# Mutations in a minibinder against a LytR/AlgR family response regulator

The target was a *Lysinibacillus* transcription factor of the LytR/AlgR response regulator family, and the sequence used may represent a single domain.

Target sequence: MNIMIVDDEKLAIDVLTIMVKQLAQFQINIKGTFTNSTEALQFLEKEIIDVVFLDIEMIDTHGMQLAKLLLHKQPSLQIIFVTAHTQFAVEAFEVEATDYLLKPVHEKRLIIALTKAQKNGRYGGAEG

Starting minibinder, 76 residues: GVPFDIKDPPLEVIFNESKNGQKAVLLNYKNGLILVIRKKDENGKIRYSIYDYKKDEKEFISEERFKEISDYYRSQ

The site was largely helical. Target residues L11, V15, I18 and M19 formed a hydrophobic surface, bordered by D14, Q22 and the segment from P104 to E107, and the binder met it with strands and a loop.

All structures were modelled, and computation rather than measurement decided whether a mutation strengthened, weakened or maintained binding. Each trial made two mutations in the incumbent, the best design so far, and these were carried forward only if the variant replaced it. Below, residues belong to the binder unless assigned to the target.

## Trial 1: L to F at position 26, L to Y at position 33

In the starting design, L26 on strand 2 lay against target L11, D14 and V15, and L33 on strand 3 against target V15 and I18. Predicted affinity was much lower, and no reliable binding mode emerged. One or both rings may have been too bulky for this surface.

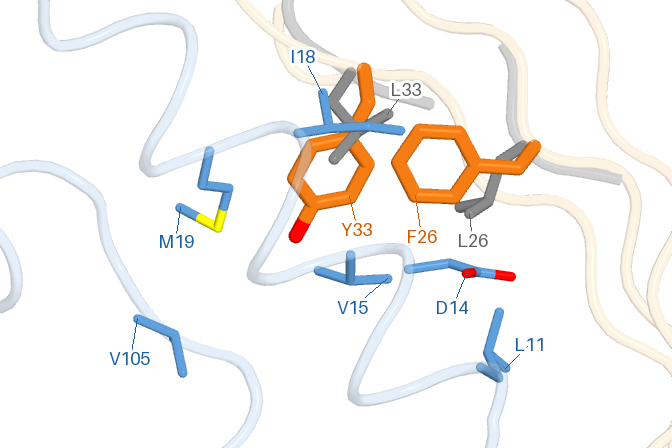
F26 and Y33 overlaid on the incumbent's pose near target L11, V15 and I18, with old side chains gray, new ones orange and target residues blue. Throughout, dashed lines are the polar contacts of just the one model drawn; the text follows the consensus of the predictions, so the two can differ.

## Trial 2: Y to R at position 29, Y to F at position 53

Y29 grazed target Q22, while the loop residue Y53 rested on target V15, M19 and P104. The pair was computed to be strongly unfavorable. Without a dependable complex, loss of the Y53 hydroxyl could not be separated from the added charge at position 29.

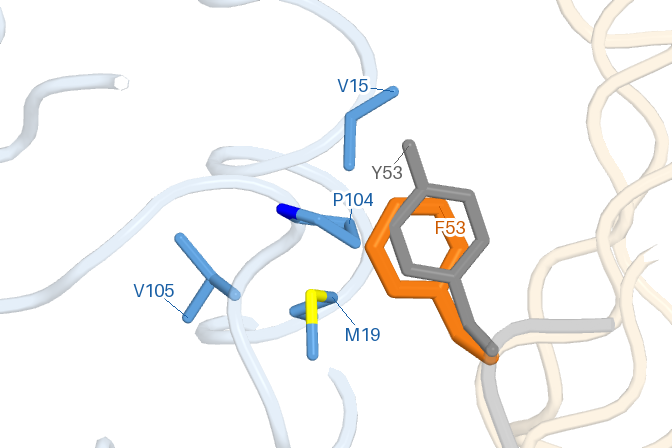
Y to F at position 53, overlaid on the incumbent's pose near target V15, M19 and P104.

## Trial 3: K to V at position 54, D to N at position 56

K54, in the same loop, formed a salt bridge with target E107, and D56 on strand 5 contacted target H106. The variant had lower predicted affinity. N56 still met the histidine but V54 made no lasting contact, suggesting that the lost charge pair was costly.

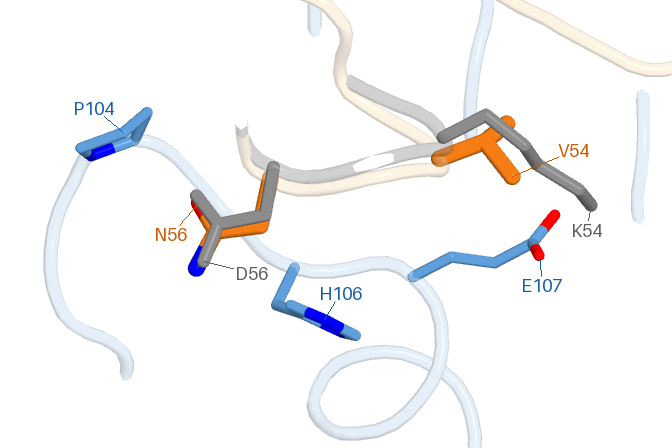
The V54 and N56 mutations beside target H106 and E107.

## Trial 4: L to F at position 26, Y to Q at position 29

L26 covered target L11, D14 and V15, whereas Y29 only skimmed target Q22. Predicted affinity was far lower, and the binder could not be placed with confidence. A second setback involving F26 cast suspicion on that ring, although it was never tested alone.

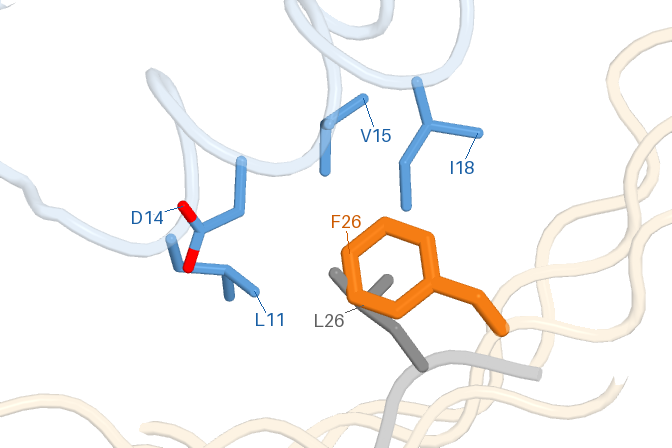
L to F at position 26, near target L11, D14 and V15.

## Trial 5: L to I at position 26, N to M at position 28

Along the strand from L26 and its contacts with target L11, D14 and V15, N28 touched target I18 and hydrogen-bonded to target Q22. These mutations were computed to be highly unfavorable, leaving the binding mode unresolved. Isoleucine's branch near the backbone may have fitted poorly, or methionine may have cost the hydrogen bond.

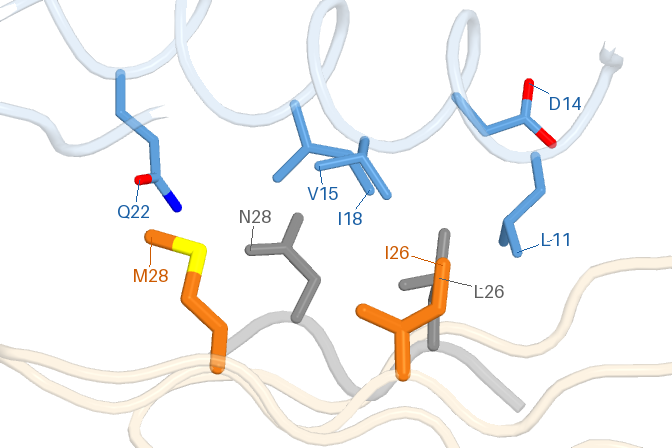
The I26 and M28 mutations near target V15, I18 and Q22.

## Trial 6: L to W at position 26, K to R at position 54

L26 sat on target L11, D14 and V15, and K54 paired with target E107. Much lower predicted affinity followed, with no trustworthy complex. Since arginine preserved the positive charge, the bulk of tryptophan was the likelier cause.

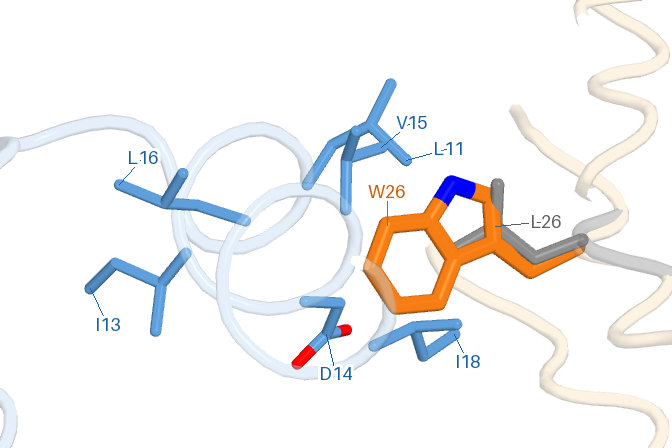
L to W at position 26, overlaid on the incumbent's pose near target L11, D14 and V15.

## Trial 7: D to F at position 56, S to V at position 70

D56 adjoined target H106, while S70, in the binder's helix, had no persistent target contact. The combination was computed to be unfavorable. F56 still touched the histidine and V70 stayed off the interface, so the contacts did not explain the decline.

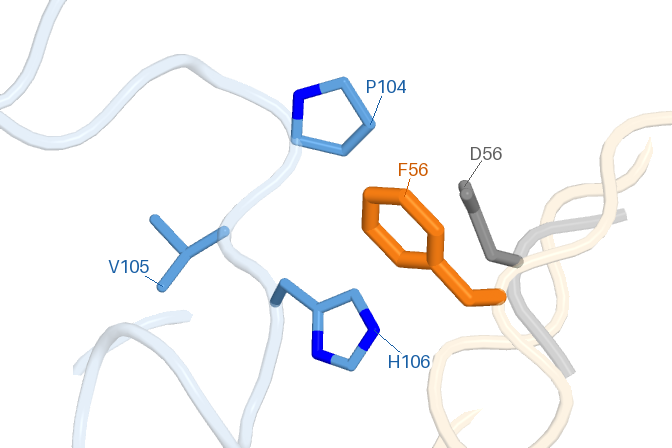
D to F at position 56, beside target H106.

## Trial 8: L to Y at position 33, D to L at position 56

L33 engaged target V15 and I18, and D56 met target H106. Predicted affinity was again much lower, with the binder's placement uncertain. As in trial 1, tyrosine may have crowded a space suited to leucine, though its partner mutation could have contributed.

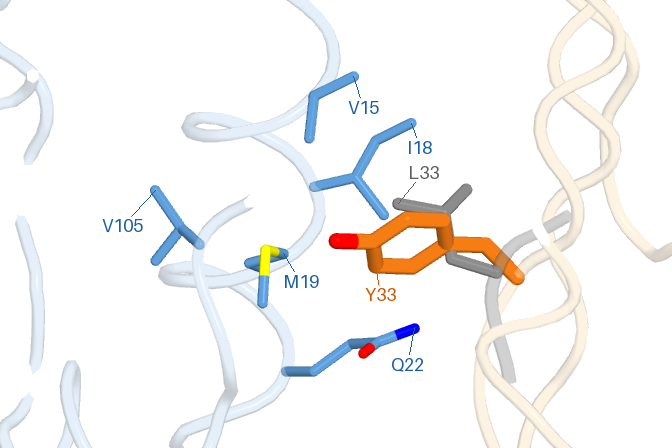
L to Y at position 33, overlaid on the incumbent's pose near target V15, I18 and M19.

## Trial 9: L to S at position 35, Y to N at position 53

L35 on strand 3 contacted target L11, and Y53 spanned target V15, M19 and P104. Predicted affinity was essentially unchanged, so the starting design remained the incumbent.

S35 only brushed target V15. N53 touched target M19, hydrogen-bonded to the backbone of target V105 and formed a backbone-to-backbone hydrogen bond with target E107. L33 also reached target M19. These interactions plausibly offset the lost hydrophobic packing.

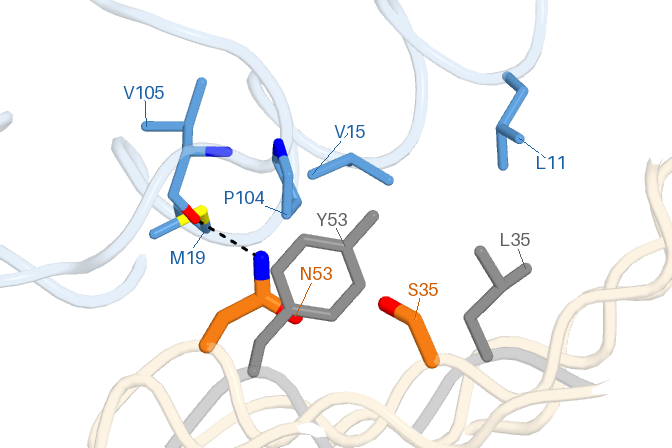
The S35 and N53 mutations near target L11, M19 and V105.

## Trial 10: N to Y at position 16, K to P at position 40

N16 on strand 1 touched target L11, while K40 on strand 3 had no stable target contact. Predicted affinity was higher, and the variant became the incumbent.

Y16 lay across target K10, L11 and D14 and hydrogen-bonded to that aspartate, although A24 lost contact with target L11. Tyrosine offers both a broad ring for packing and a hydroxyl for a carboxylate, which probably suited this mixed surface. P40 remained off the interface, but an indirect contribution could not be excluded.

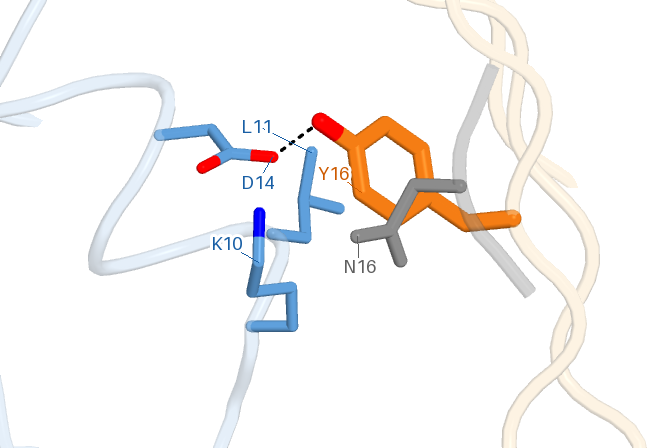
N to Y at position 16, beside target K10, L11 and D14.

## Trial 11: L to I at position 33, R to K at position 74

In the new incumbent, L33 bridged target V15 and I18, and the helical R74 made no consistent target contact. The mutations were computed to be unfavorable. I33 retained only target I18, which L26 now also touched, and K74 stayed unengaged. Moving the branch point may have weakened packing over target V15.

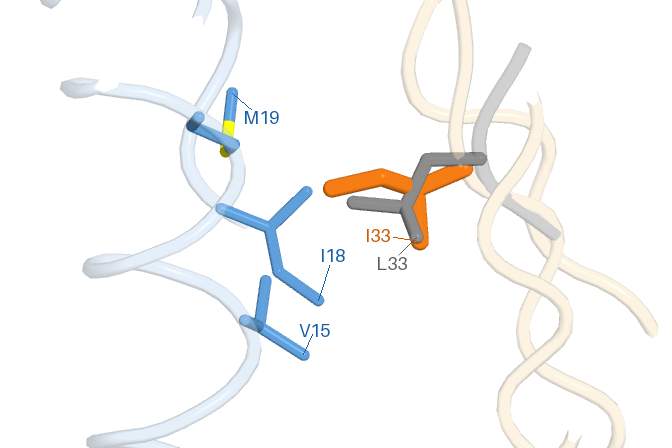
L to I at position 33, near target V15 and I18.

## Trial 12: K to R at position 30, Y to A at position 53

The loop residue K30 scarcely reached target Q22, whereas Y53 covered target V15, M19 and P104. The variant's predicted affinity was far lower, and no convincing complex was found. Alanine presumably supplied neither tyrosine's packing nor the side-chain hydrogen bonding available to asparagine, although R30 was not tested separately.

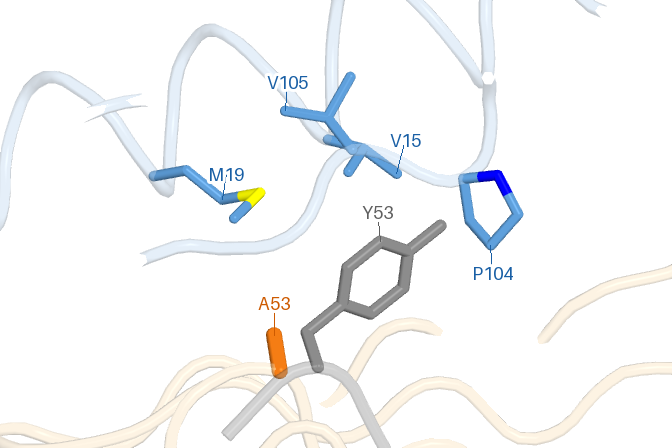
Y to A at position 53, overlaid on the incumbent's pose near target V15, M19 and P104.

## Trial 13: L to V at position 26, Y to F at position 51

In this incumbent L26 contacted target L11 and V15, and Y51 on strand 4 leaned on target P104. The pair was computed to be strongly unfavorable. F51 kept the proline contact and added target H106, but V26 only grazed target L11, V15 and I18. Valine was probably too short, though losing the Y51 hydroxyl might also have mattered.

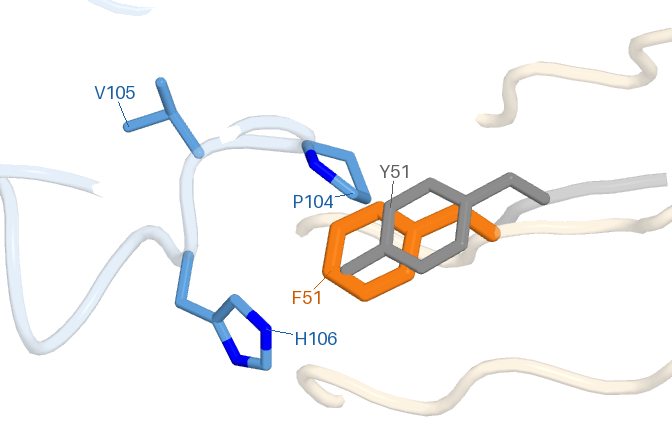
Y to F at position 51, beside target P104 and H106.

## Trial 14: N to L at position 28, L to I at position 33

N28 and L33 both touched target I18, and L33 also met target V15. Lower predicted affinity resulted. Both replacements kept target I18, but I33 exchanged target V15 for M19, and L26 lost target V15 too. As in trial 11, poorer coverage of that valine was a plausible cause.

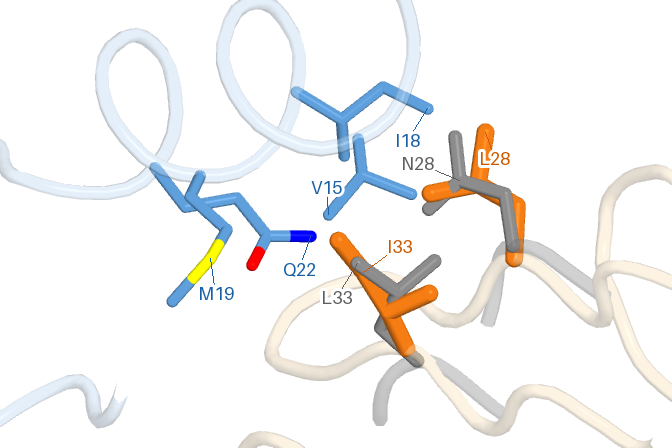
The L28 and I33 mutations near target V15, I18 and M19.

## Trial 15: D to N at position 56, K to E at position 58

On strand 5, D56 touched and hydrogen-bonded to target H106, while K58 had no regular target partner. This combination was computed to be favorable and was carried forward.

N56 lay against the histidine without the hydrogen bond, and E58 made no lasting contact, so the contacts did not explain the gain. The result did strengthen the inference that V54, rather than N56, had been the liability in trial 3.

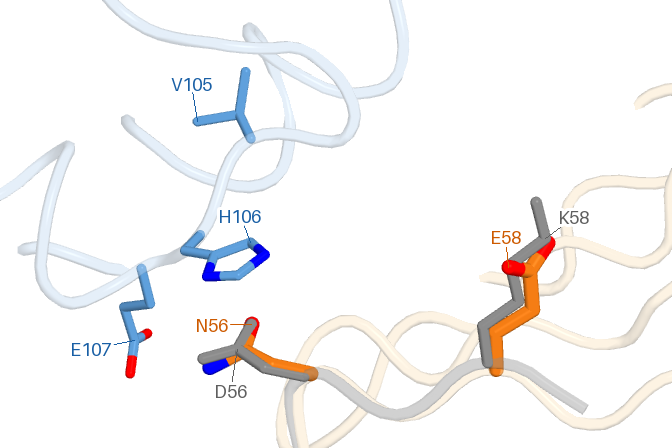
The N56 and E58 mutations, shown with target H106 and E107.

## Trial 16: I to K at position 14, L to I at position 26

I14 on strand 1 lightly touched target D14, and L26 rested on target L11 and V15. Predicted affinity was lower than the incumbent's.

K14 formed a salt bridge with target D14, I26 kept both contacts and A24 regained target L11. However, the bridge between K54 and target E107 disappeared, which may have outweighed these gains.

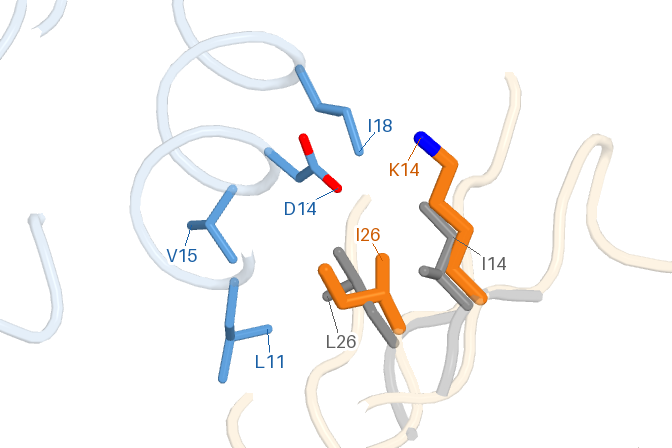
The K14 and I26 mutations near target L11, D14 and V15.

## Trial 17: Q to D at position 22, K to E at position 54

The binder's Q22, on strand 2, made marginal contact with target E9 and L11, while K54 paired with target E107. The mutations were computed to be highly unfavorable, and no reliable arrangement was obtained. Each introduced negative charge near a target glutamate, making repulsion a likely explanation.

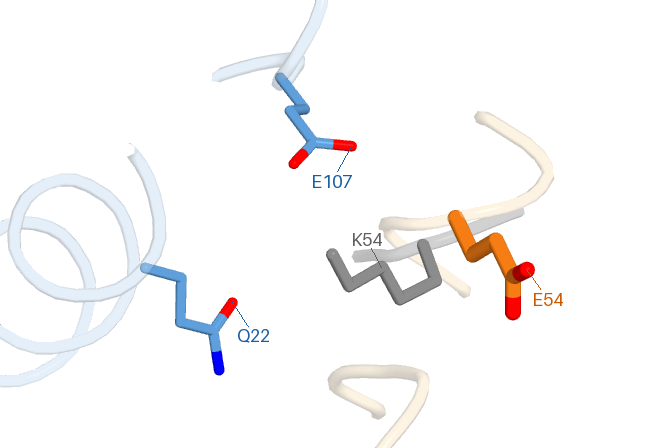
K to E at position 54, shown with target Q22 and E107.

## Trial 18: S to K at position 18, N to D at position 20

Neither S18 on strand 1 nor the loop residue N20 contacted the target consistently. With higher predicted affinity, the variant replaced the incumbent. K18 formed a salt bridge with target E9, while D20 remained unengaged. Lysine's reach and charge probably helped, although the two mutations were not separated.

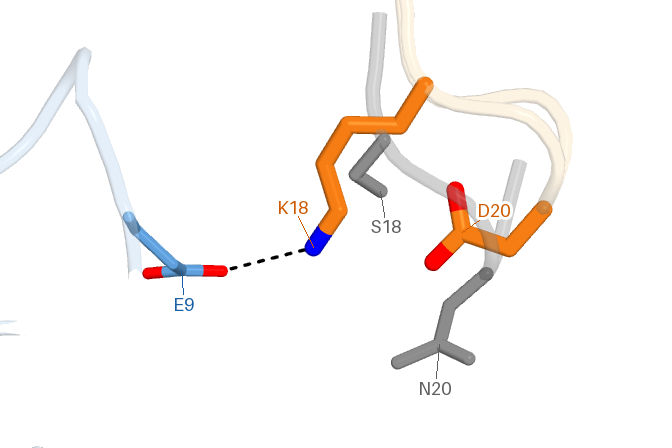
The K18 and D20 mutations, shown with target E9.

## The resulting design

The trial 18 variant was the best overall, with much higher predicted affinity than the starting design and a confidently modelled interface. It carried Y16 and P40 from trial 10, N56 and E58 from trial 15, and K18 and D20 from trial 18.

Final sequence: GVPFDIKDPPLEVIFYEKKDGQKAVLLNYKNGLILVIRKPDENGKIRYSIYDYKKNEEEFISEERFKEISDYYRSQ

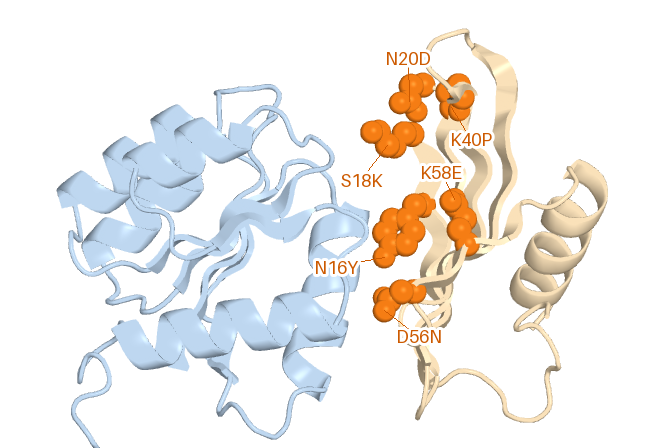
The final complex, with the target pale blue, the binder pale orange and side chains that differ from the start as orange spheres.

## What the predictions favored

At the hydrophobic center, the predictions favored leucine at positions 26 and 33, which ended against target V15 and I18 respectively. Every variant with an aromatic or beta-branched residue at either position had lower predicted affinity, though each also carried a second mutation. Around them, N28 met target I18, L35 target L11, Y51 target P104 and N56 target H106. Y53 covered target V15, M19 and P104. A hydrogen-bonding asparagine was tolerated there alongside S35, whereas variants containing F53 or A53 fared poorly.

At the rim, the predictions favored partners for the target's acidic residues: tyrosine at position 16 for target D14 and the adjoining K10 and L11, lysine at position 18 for target E9, and lysine at position 54 for target E107. They argued against reshaping the central leucines, removing or reversing the charge at position 54, or gaining a new contact at the expense of that salt bridge.